The target was a PTS EIIB type-2 domain-containing protein from Lactobacillaceae, or possibly one domain of it, with this sequence: MSRKLHLLAVCGSGTVSSTMVAEKASDYINTLGFSVDAEESNPAQAIEKIASGNYDLVVYTSPIPGTFDVPVVNAVGLLTGIGEEEVYEKIRKALNGID

The site combined helices with neighbouring loops and strands, and the binder was a nanobody that started as: EVQLVESGGGLVQAGGSLRLFCAASGFVPGNIVDSWLRQAPGKRREWVALIDELGGTGYADSVKDRFTISRDNAKNTVSLQMNSLKPEDTAIYFCARLIFRLVGGRHARTTYWGQGTQVTVSS

Structure prediction before any mutation:
Amino acid sequence: MSRKLHLLAVCGSGTVSSTMVAEKASDYINTLGFSVDAEESNPAQAIEKIASGNYDLVVYTSPIPGTFDVPVVNAVGLLTGIGEEEVYEKIRKALNGID
Amino acid sequence: EVQLVESGGGLVQAGGSLRLFCAASGFVPGNIVDSWLRQAPGKRREWVALIDELGGTGYADSVKDRFTISRDNAKNTVSLQMNSLKPEDTAIYFCARLIFRLVGGRHARTTYWGQGTQVTVSS
């Protein structure tokens, strides 16, 4: 069993947008051989969650203010269906070397 | 069925501003996310901005802090305020309405497109 990754999906409302982004990102991460524990958030909650949480990757469609040690990937392409390949490549690079 | 009509495009000098409008008409049930995309000659269509059903917004890195998306639900319009325009912003700008519904327990997306409005930024 591969390491379980903790994913935070951050969208402006934390509803359909965040759910769909989390679904697509998790599906892709599964193809890389990881299992995924995904959580959803809005930008205000995300700041606190990243500071106190143990996430391996953050994906967003709404900007999160600040600088973070965890990789942060703009995932609007997963929501719109335009530029999905670019988003997946960024996710793959962000997870490179995790075992 | 949803129809979208863009307006507000034109020729502007670098550093200038334009405001695009997208008038939506018609109805399809589902959760609505409105978006602006653009396509420069010879390039793929790329996402610019979105506004979700609760008003949350997102922007492409290339336009962040220069462009602002907004929606007027009473008029059923979506706008894109574009400031500090650069020649690389030259493109046909499309508004899109994304409709999300649950189908068999998974989210399905249907997208409606406008015909586009030309924005040309001269140096």
């Amino acid at each position: 069993m591969s390491r379980k990754l903790h994913l935070l999906a951050v969208c402006g409302s934390g509803t359909v947008s965040s759910t769909m982004v989390a679904e697509k990102a998790s599906d892709y991460i599964n193809t890389l051989g990881f299992s995924v524990d995904a959580e959803e958030s809005n930008p205000a909650q995300a700041i606190e969650k990243i500071a106190s949480g143990n996430y391996d990757l953050v994906v967003y469609t709404s900007p999160i203010p600040g600088t973070f040690d965890v990789p942060v990937v703009n995932a609007v392409g997963l929501l719109t269906g335009i530029g999905e390949e670019e988003v997946y490549e960024k996710i793959r690079k962000a997870l490179n070397g995790i075992d | 069925e949803v129809q979208l009509v863009e307006s507000g495009g034109g020729l502007v000098q670098a550093g200038g501003s334009l405001r695009l409008f997208c008038a939506a008409s018609g109805f399809v049930p589902g959760n609505i996310v409105d978006s602006w995309l653009r396509q420069a000659p010879g390039k793929r269509r790329e996402w610019v901005a979105l506004i979700d059903e609760l008003g949350g917004t997102g922007y492409a890195d290339s336009v962040k802090d220069r462009f602002t998306i907004s929606r007027d639900n009473a008029k059923n319009t979506v706008s894109l305020q574009m400031n500090s325009l650069k020649p690389e912003d030259t493109a046909i700008y499309f508004c899109a309405r994304l409709i999300f519904r649950l189908v068999g327990g998974r989210h399905a997306r249907t997208t409606y497109w406008g015909q586009g409005t030309q924005v040309t930024v001269s140096s």

Numbering runs sequentially along each chain, not by an antibody scheme. At the start, the binder's CDR1 and CDR3 lay against the target helix bearing V16 and M20, and CDR3 also reached target L79 and T80. CDR2 met the target loops around S13 and S62, while the framework touched target V76 and I82. Every structure and outcome here was computed, and none was measured.

The first candidate combined D to Q at position 52 with G to T at position 56, and it ranked about level with the start. In CDR2, binder D52 had hydrogen-bonded to target S13, whereas the longer glutamine bonded to target T61 and the G12 backbone. The threonine only grazed the target. One set of polar contacts seemed to replace another, and neither edit was kept.

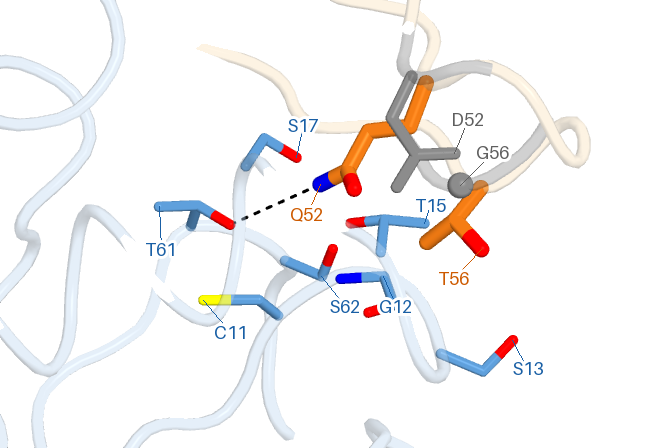
D to Q at position 52 and G to T at position 56 near target G12, S13 and T61, with old side chains gray, new ones orange and target residues blue. Only one of the repeated predictions is pictured each time, with dashes for its possible hydrogen bonds; the text follows the consensus of the predictions, so the two can differ.

G to N at position 58, together with A to V at position 108, ranked higher and became the best design so far. The CDR2 glycine had hardly met the target, but asparagine hydrogen-bonded to the target T61 backbone and rested against P63, although binder D52 and T57 each lost a hydrogen bond. Position 108 in CDR3 made no lasting contact either way. That made N58 the likelier contributor, though the edits were not tested separately.

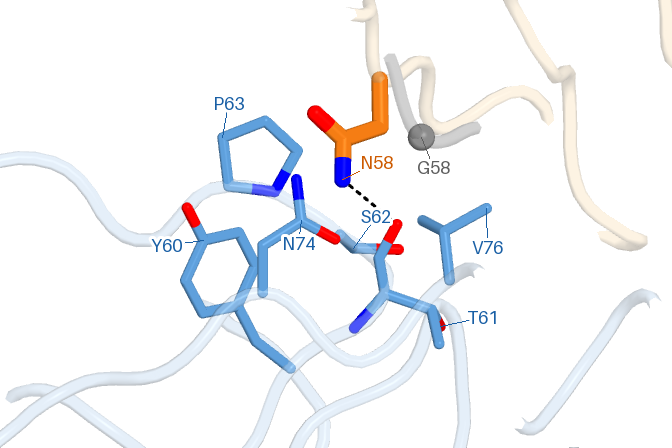
G to N at position 58, near target T61, S62 and P63.

R to Q at position 106 was predicted to be harmless, with no gain. This CDR3 arginine had lain against target E23 and formed a salt bridge with D27, and glutamine kept neither contact. The bridge apparently contributed little, as is common where water competes for the charges. Arginine stayed.

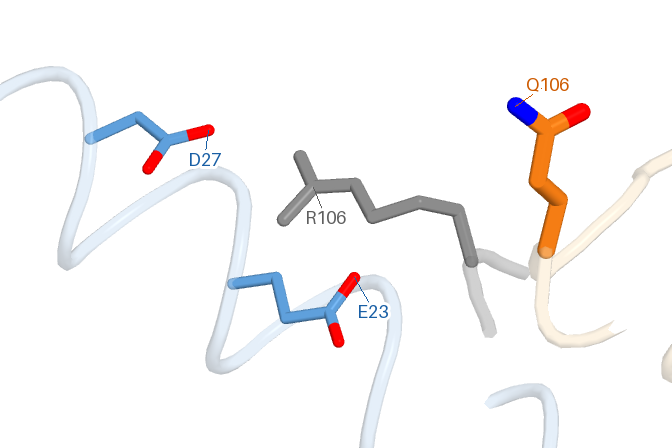
R to Q at position 106, near target E23 and D27.

For G to D at position 56, the predicted effect was neutral. Aspartate added hydrogen bonds to target S13, including its backbone, where glycine had made no stable contact. Binder E53 meanwhile lost its bond to target S17, which may have offset the gain. The edit was dropped.

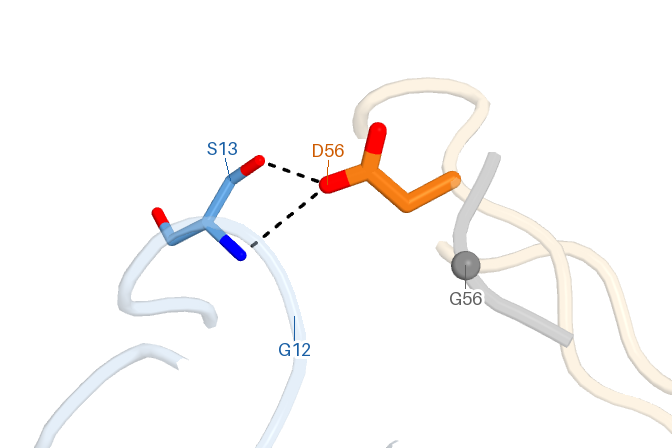
G to D at position 56, near target G12 and S13.

R to Y at position 106 left the ranking essentially unchanged and was not kept. Like glutamine, tyrosine gave up the contacts with target E23 and D27, a further sign that the interface did not depend on them.

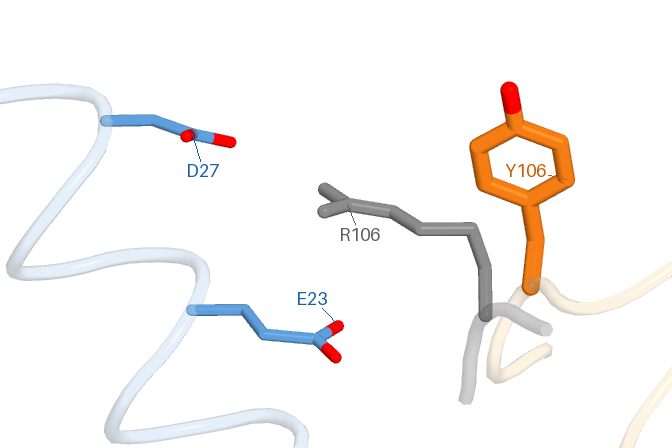
R to Y at position 106, beside target E23 and D27.

V to I at position 33, in CDR1, was predicted to be tolerated. The extra carbon turned a glancing touch on target L79 into proper packing, but the bond from binder E53 to target S17 disappeared. With no net benefit, valine remained.

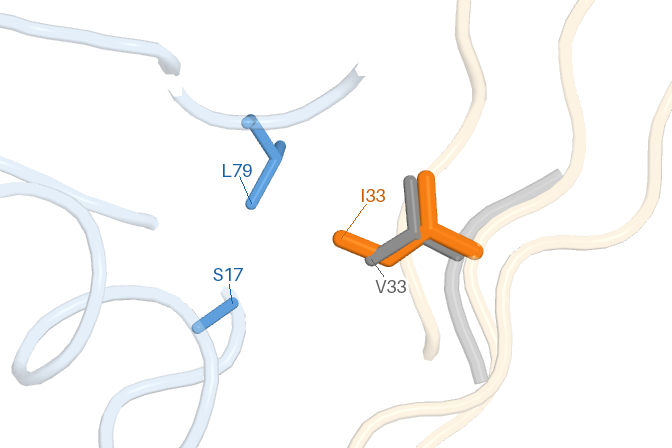
V to I at position 33, near target S17 and L79.

A candidate with L to W at position 54 and Y to F at position 59 ranked alongside the best design so far. Tryptophan covered the same target residues as leucine, G12 and S13, and either ring at position 59 only brushed target N74. The added bulk found no new partner, and neither CDR2 edit was carried forward.

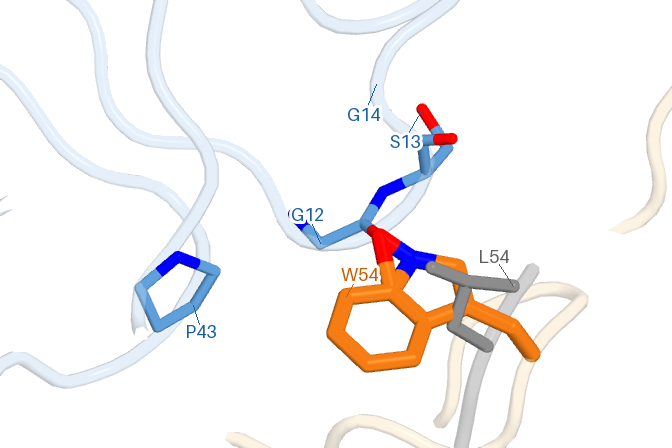
L to W at position 54, near target G12, S13 and G14.

N to E at position 31 was far superior by the score and was adopted. The CDR1 asparagine had simply leaned on target V16. Glutamate hydrogen-bonded to target S13 and S17 and to the backbone of V16 and S17, while binder E53 let go of S17. This part of the target runs from a loop into the start of a helix, where free backbone NH groups and the helix dipole tend to favor a negative charge. Glutamate probably supplied both the charge and the reach to cap it.

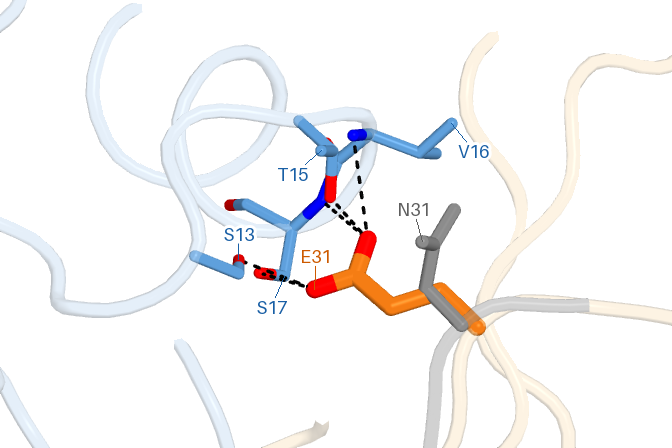
N to E at position 31, near target S13, V16 and S17.

Pairing E to D at position 53 with R to P at position 109 was predicted to be severely damaging. Either acid at position 53 only skimmed target S13. In CDR3, however, R109 had lain across target M20 and T80 and hydrogen-bonded to the L79 backbone, and proline retained only the M20 contact. That loss was the more plausible cause, though the pair could not prove it. Both edits were discarded.

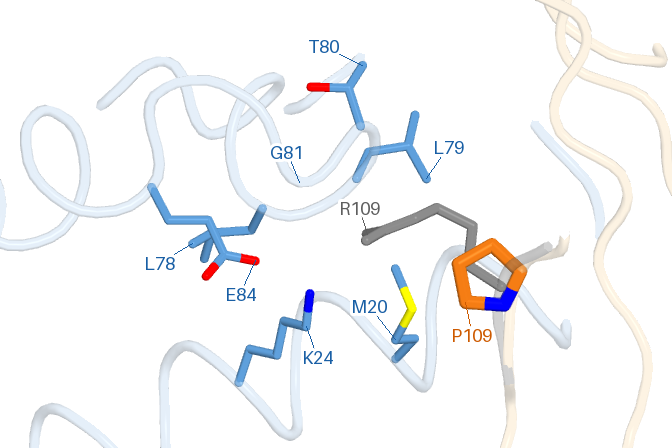
R to P at position 109, near target M20, L79 and T80.

F to V at position 100 ranked far lower, so phenylalanine stayed. Its ring had reached from CDR3 across target V16, S17, M20 and L79, whereas valine met only V16 and M20. Binder E31 also lost its hydrogen bonds to target V16 and S17, and new backbone bonds there from binder E53 did not rescue the design. The ring seemed both to fill a hydrophobic patch and to support the placement of E31.

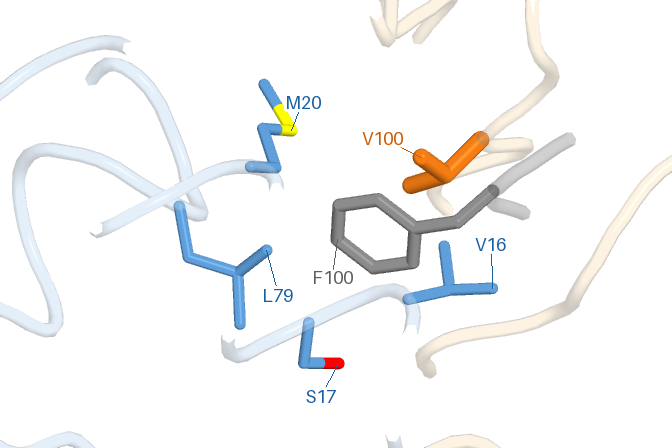
F to V at position 100, among target V16, S17, M20 and L79.

With N to F at position 58 and F to M at position 100, the predicted effect was strongly negative. Binder F58 settled against target G12 and S62, giving up the T61 hydrogen bond and the P63 contact. Methionine still touched the target helix but missed L79, and binder E31 again lost its bonds to target V16 and S17. Either edit could have done harm, and neither was kept.

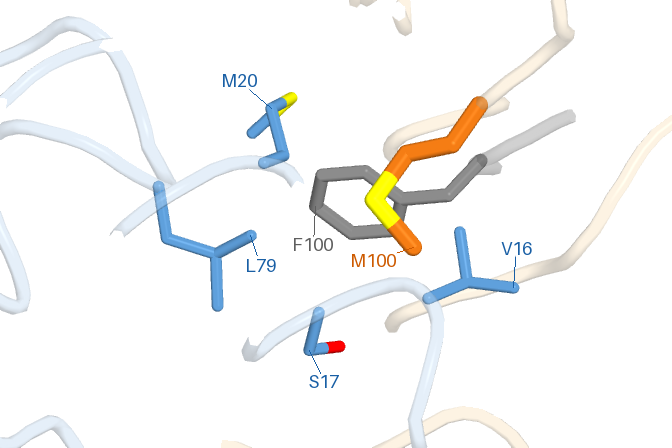
F to M at position 100, among target V16, S17, M20 and L79.

R to K at position 109 was inferior by the score and was rejected. Lysine preserved the contact with target M20 and, like arginine, sat near the positive charge of target K24. It no longer packed against target T80, though, and its backbone hydrogen bond moved from L79 to T80. Arginine's broad, flat end apparently offered something that charge alone did not.

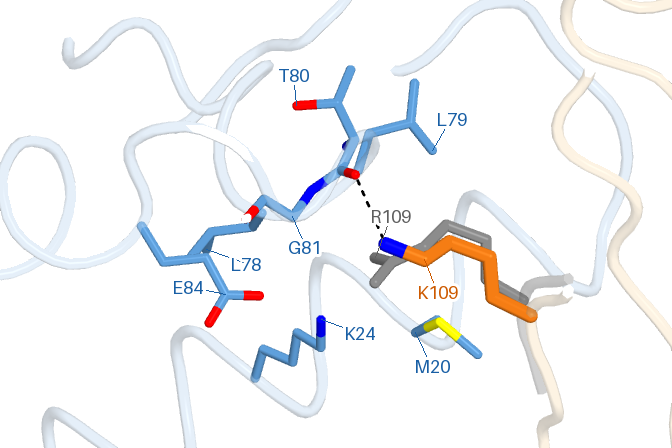
R to K at position 109, near target M20, K24, L79 and T80.

H to N at position 107, in CDR3, made no real difference to the ranking. Asparagine reproduced histidine's packing against target V16, T19 and M20, along with its hydrogen bond to E23. The edit was not taken up.

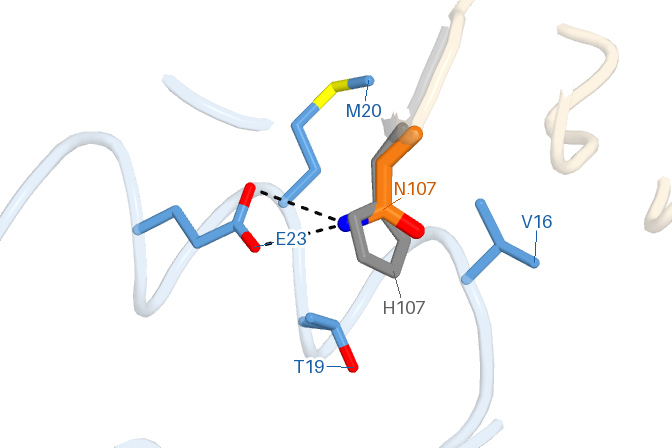
H to N at position 107, near target T19, M20 and E23.

H to P at position 107 was predicted to be advantageous and joined the best design so far. Proline gave up the hydrogen bond to target E23 and the V16 contact, sitting against T19, M20 and E23. Elsewhere, binder L102 reached target V16, and binder R109 gained a bond to the target L78 backbone. The rigid ring may have held CDR3 in a better-fitting shape.

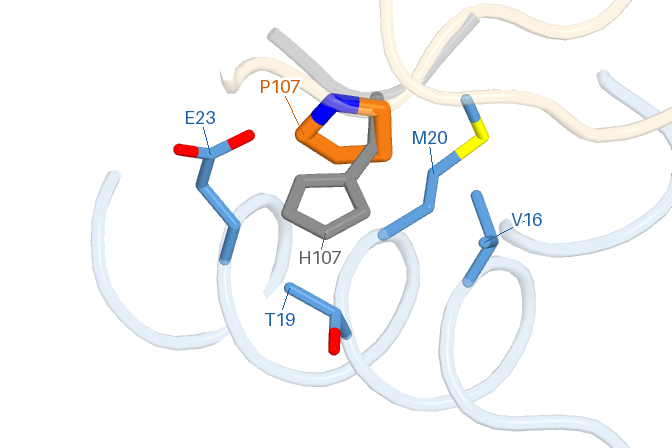
H to P at position 107, near target T19, M20 and E23.

L to Q at position 54 was predicted to be harmless but no help, and leucine stayed. Glutamine largely withdrew from target S13, and binder E53 lost its backbone hydrogen bond to that residue. Taken with the tryptophan candidate, this suggested a permissive position.

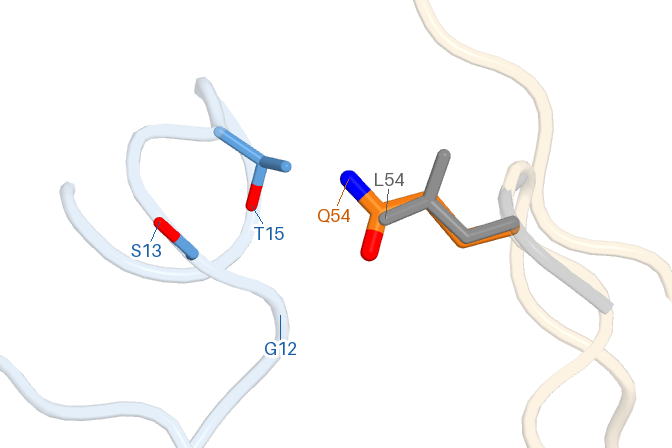
L to Q at position 54, near target G12, S13 and T15.

The candidate carrying P to N at position 107 and R to N at position 109 ranked far lower and was set aside. Binder N107 packed only against target V16, while N109 scarcely reached M20 and lost the T80 contact and the L78 and L79 backbone bonds. Binder E31 also loosened its hold on target S17. Since asparagine had earlier matched histidine at position 107, losing arginine probably mattered greatly, though removing proline likely added to the cost.

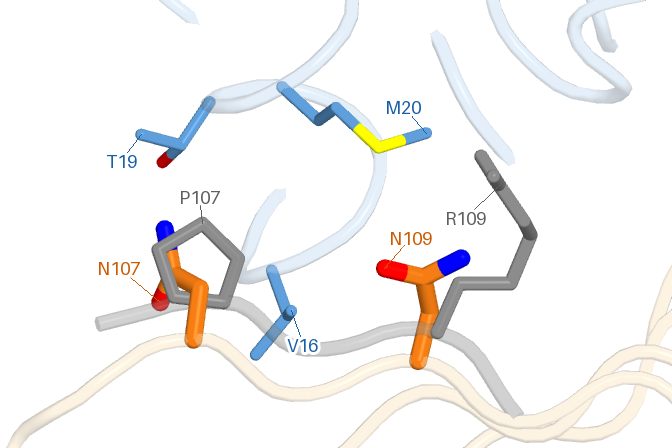
P to N at position 107 and R to N at position 109 near target V16, T19 and M20, with the old binder laid onto the new pose.

The best design overall carried N to E at position 31, G to N at position 58, H to P at position 107 and A to V at position 108. It ranked far higher than the start, and its interface was predicted with confidence. Its sequence was: EVQLVESGGGLVQAGGSLRLFCAASGFVPGEIVDSWLRQAPGKRREWVALIDELGGTNYADSVKDRFTISRDNAKNTVSLQMNSLKPEDTAIYFCARLIFRLVGGRPVRTTYWGQGTQVTVSS

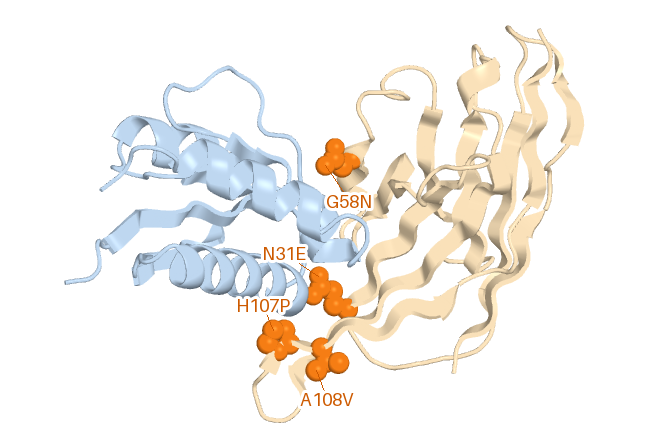
The whole final complex, with the target pale blue, the binder pale orange and side chains that differ from the start as orange spheres.

Against this target, the predictions favored three main binder anchors: glutamate at position 31 to bond with the start of the target helix at V16 and S17, phenylalanine at 100 to bridge that helix and target L79, and arginine at 109 to cover target M20 and T80 while bonding to the L78 and L79 backbone. They also favored proline at 107 and, less certainly, asparagine at 58 facing the target T61 backbone. Hydrophobic binder residues L37, W47, L50 and W113 covered target V76 and I82, but were never varied.

The edits tried at binder positions 33, 52, 54, 56, 59 and 106 made little predicted difference, even when they added hydrogen bonds or removed a salt bridge. The things to avoid were a smaller, non-aromatic side chain at 100 and replacing arginine at 109, even with lysine.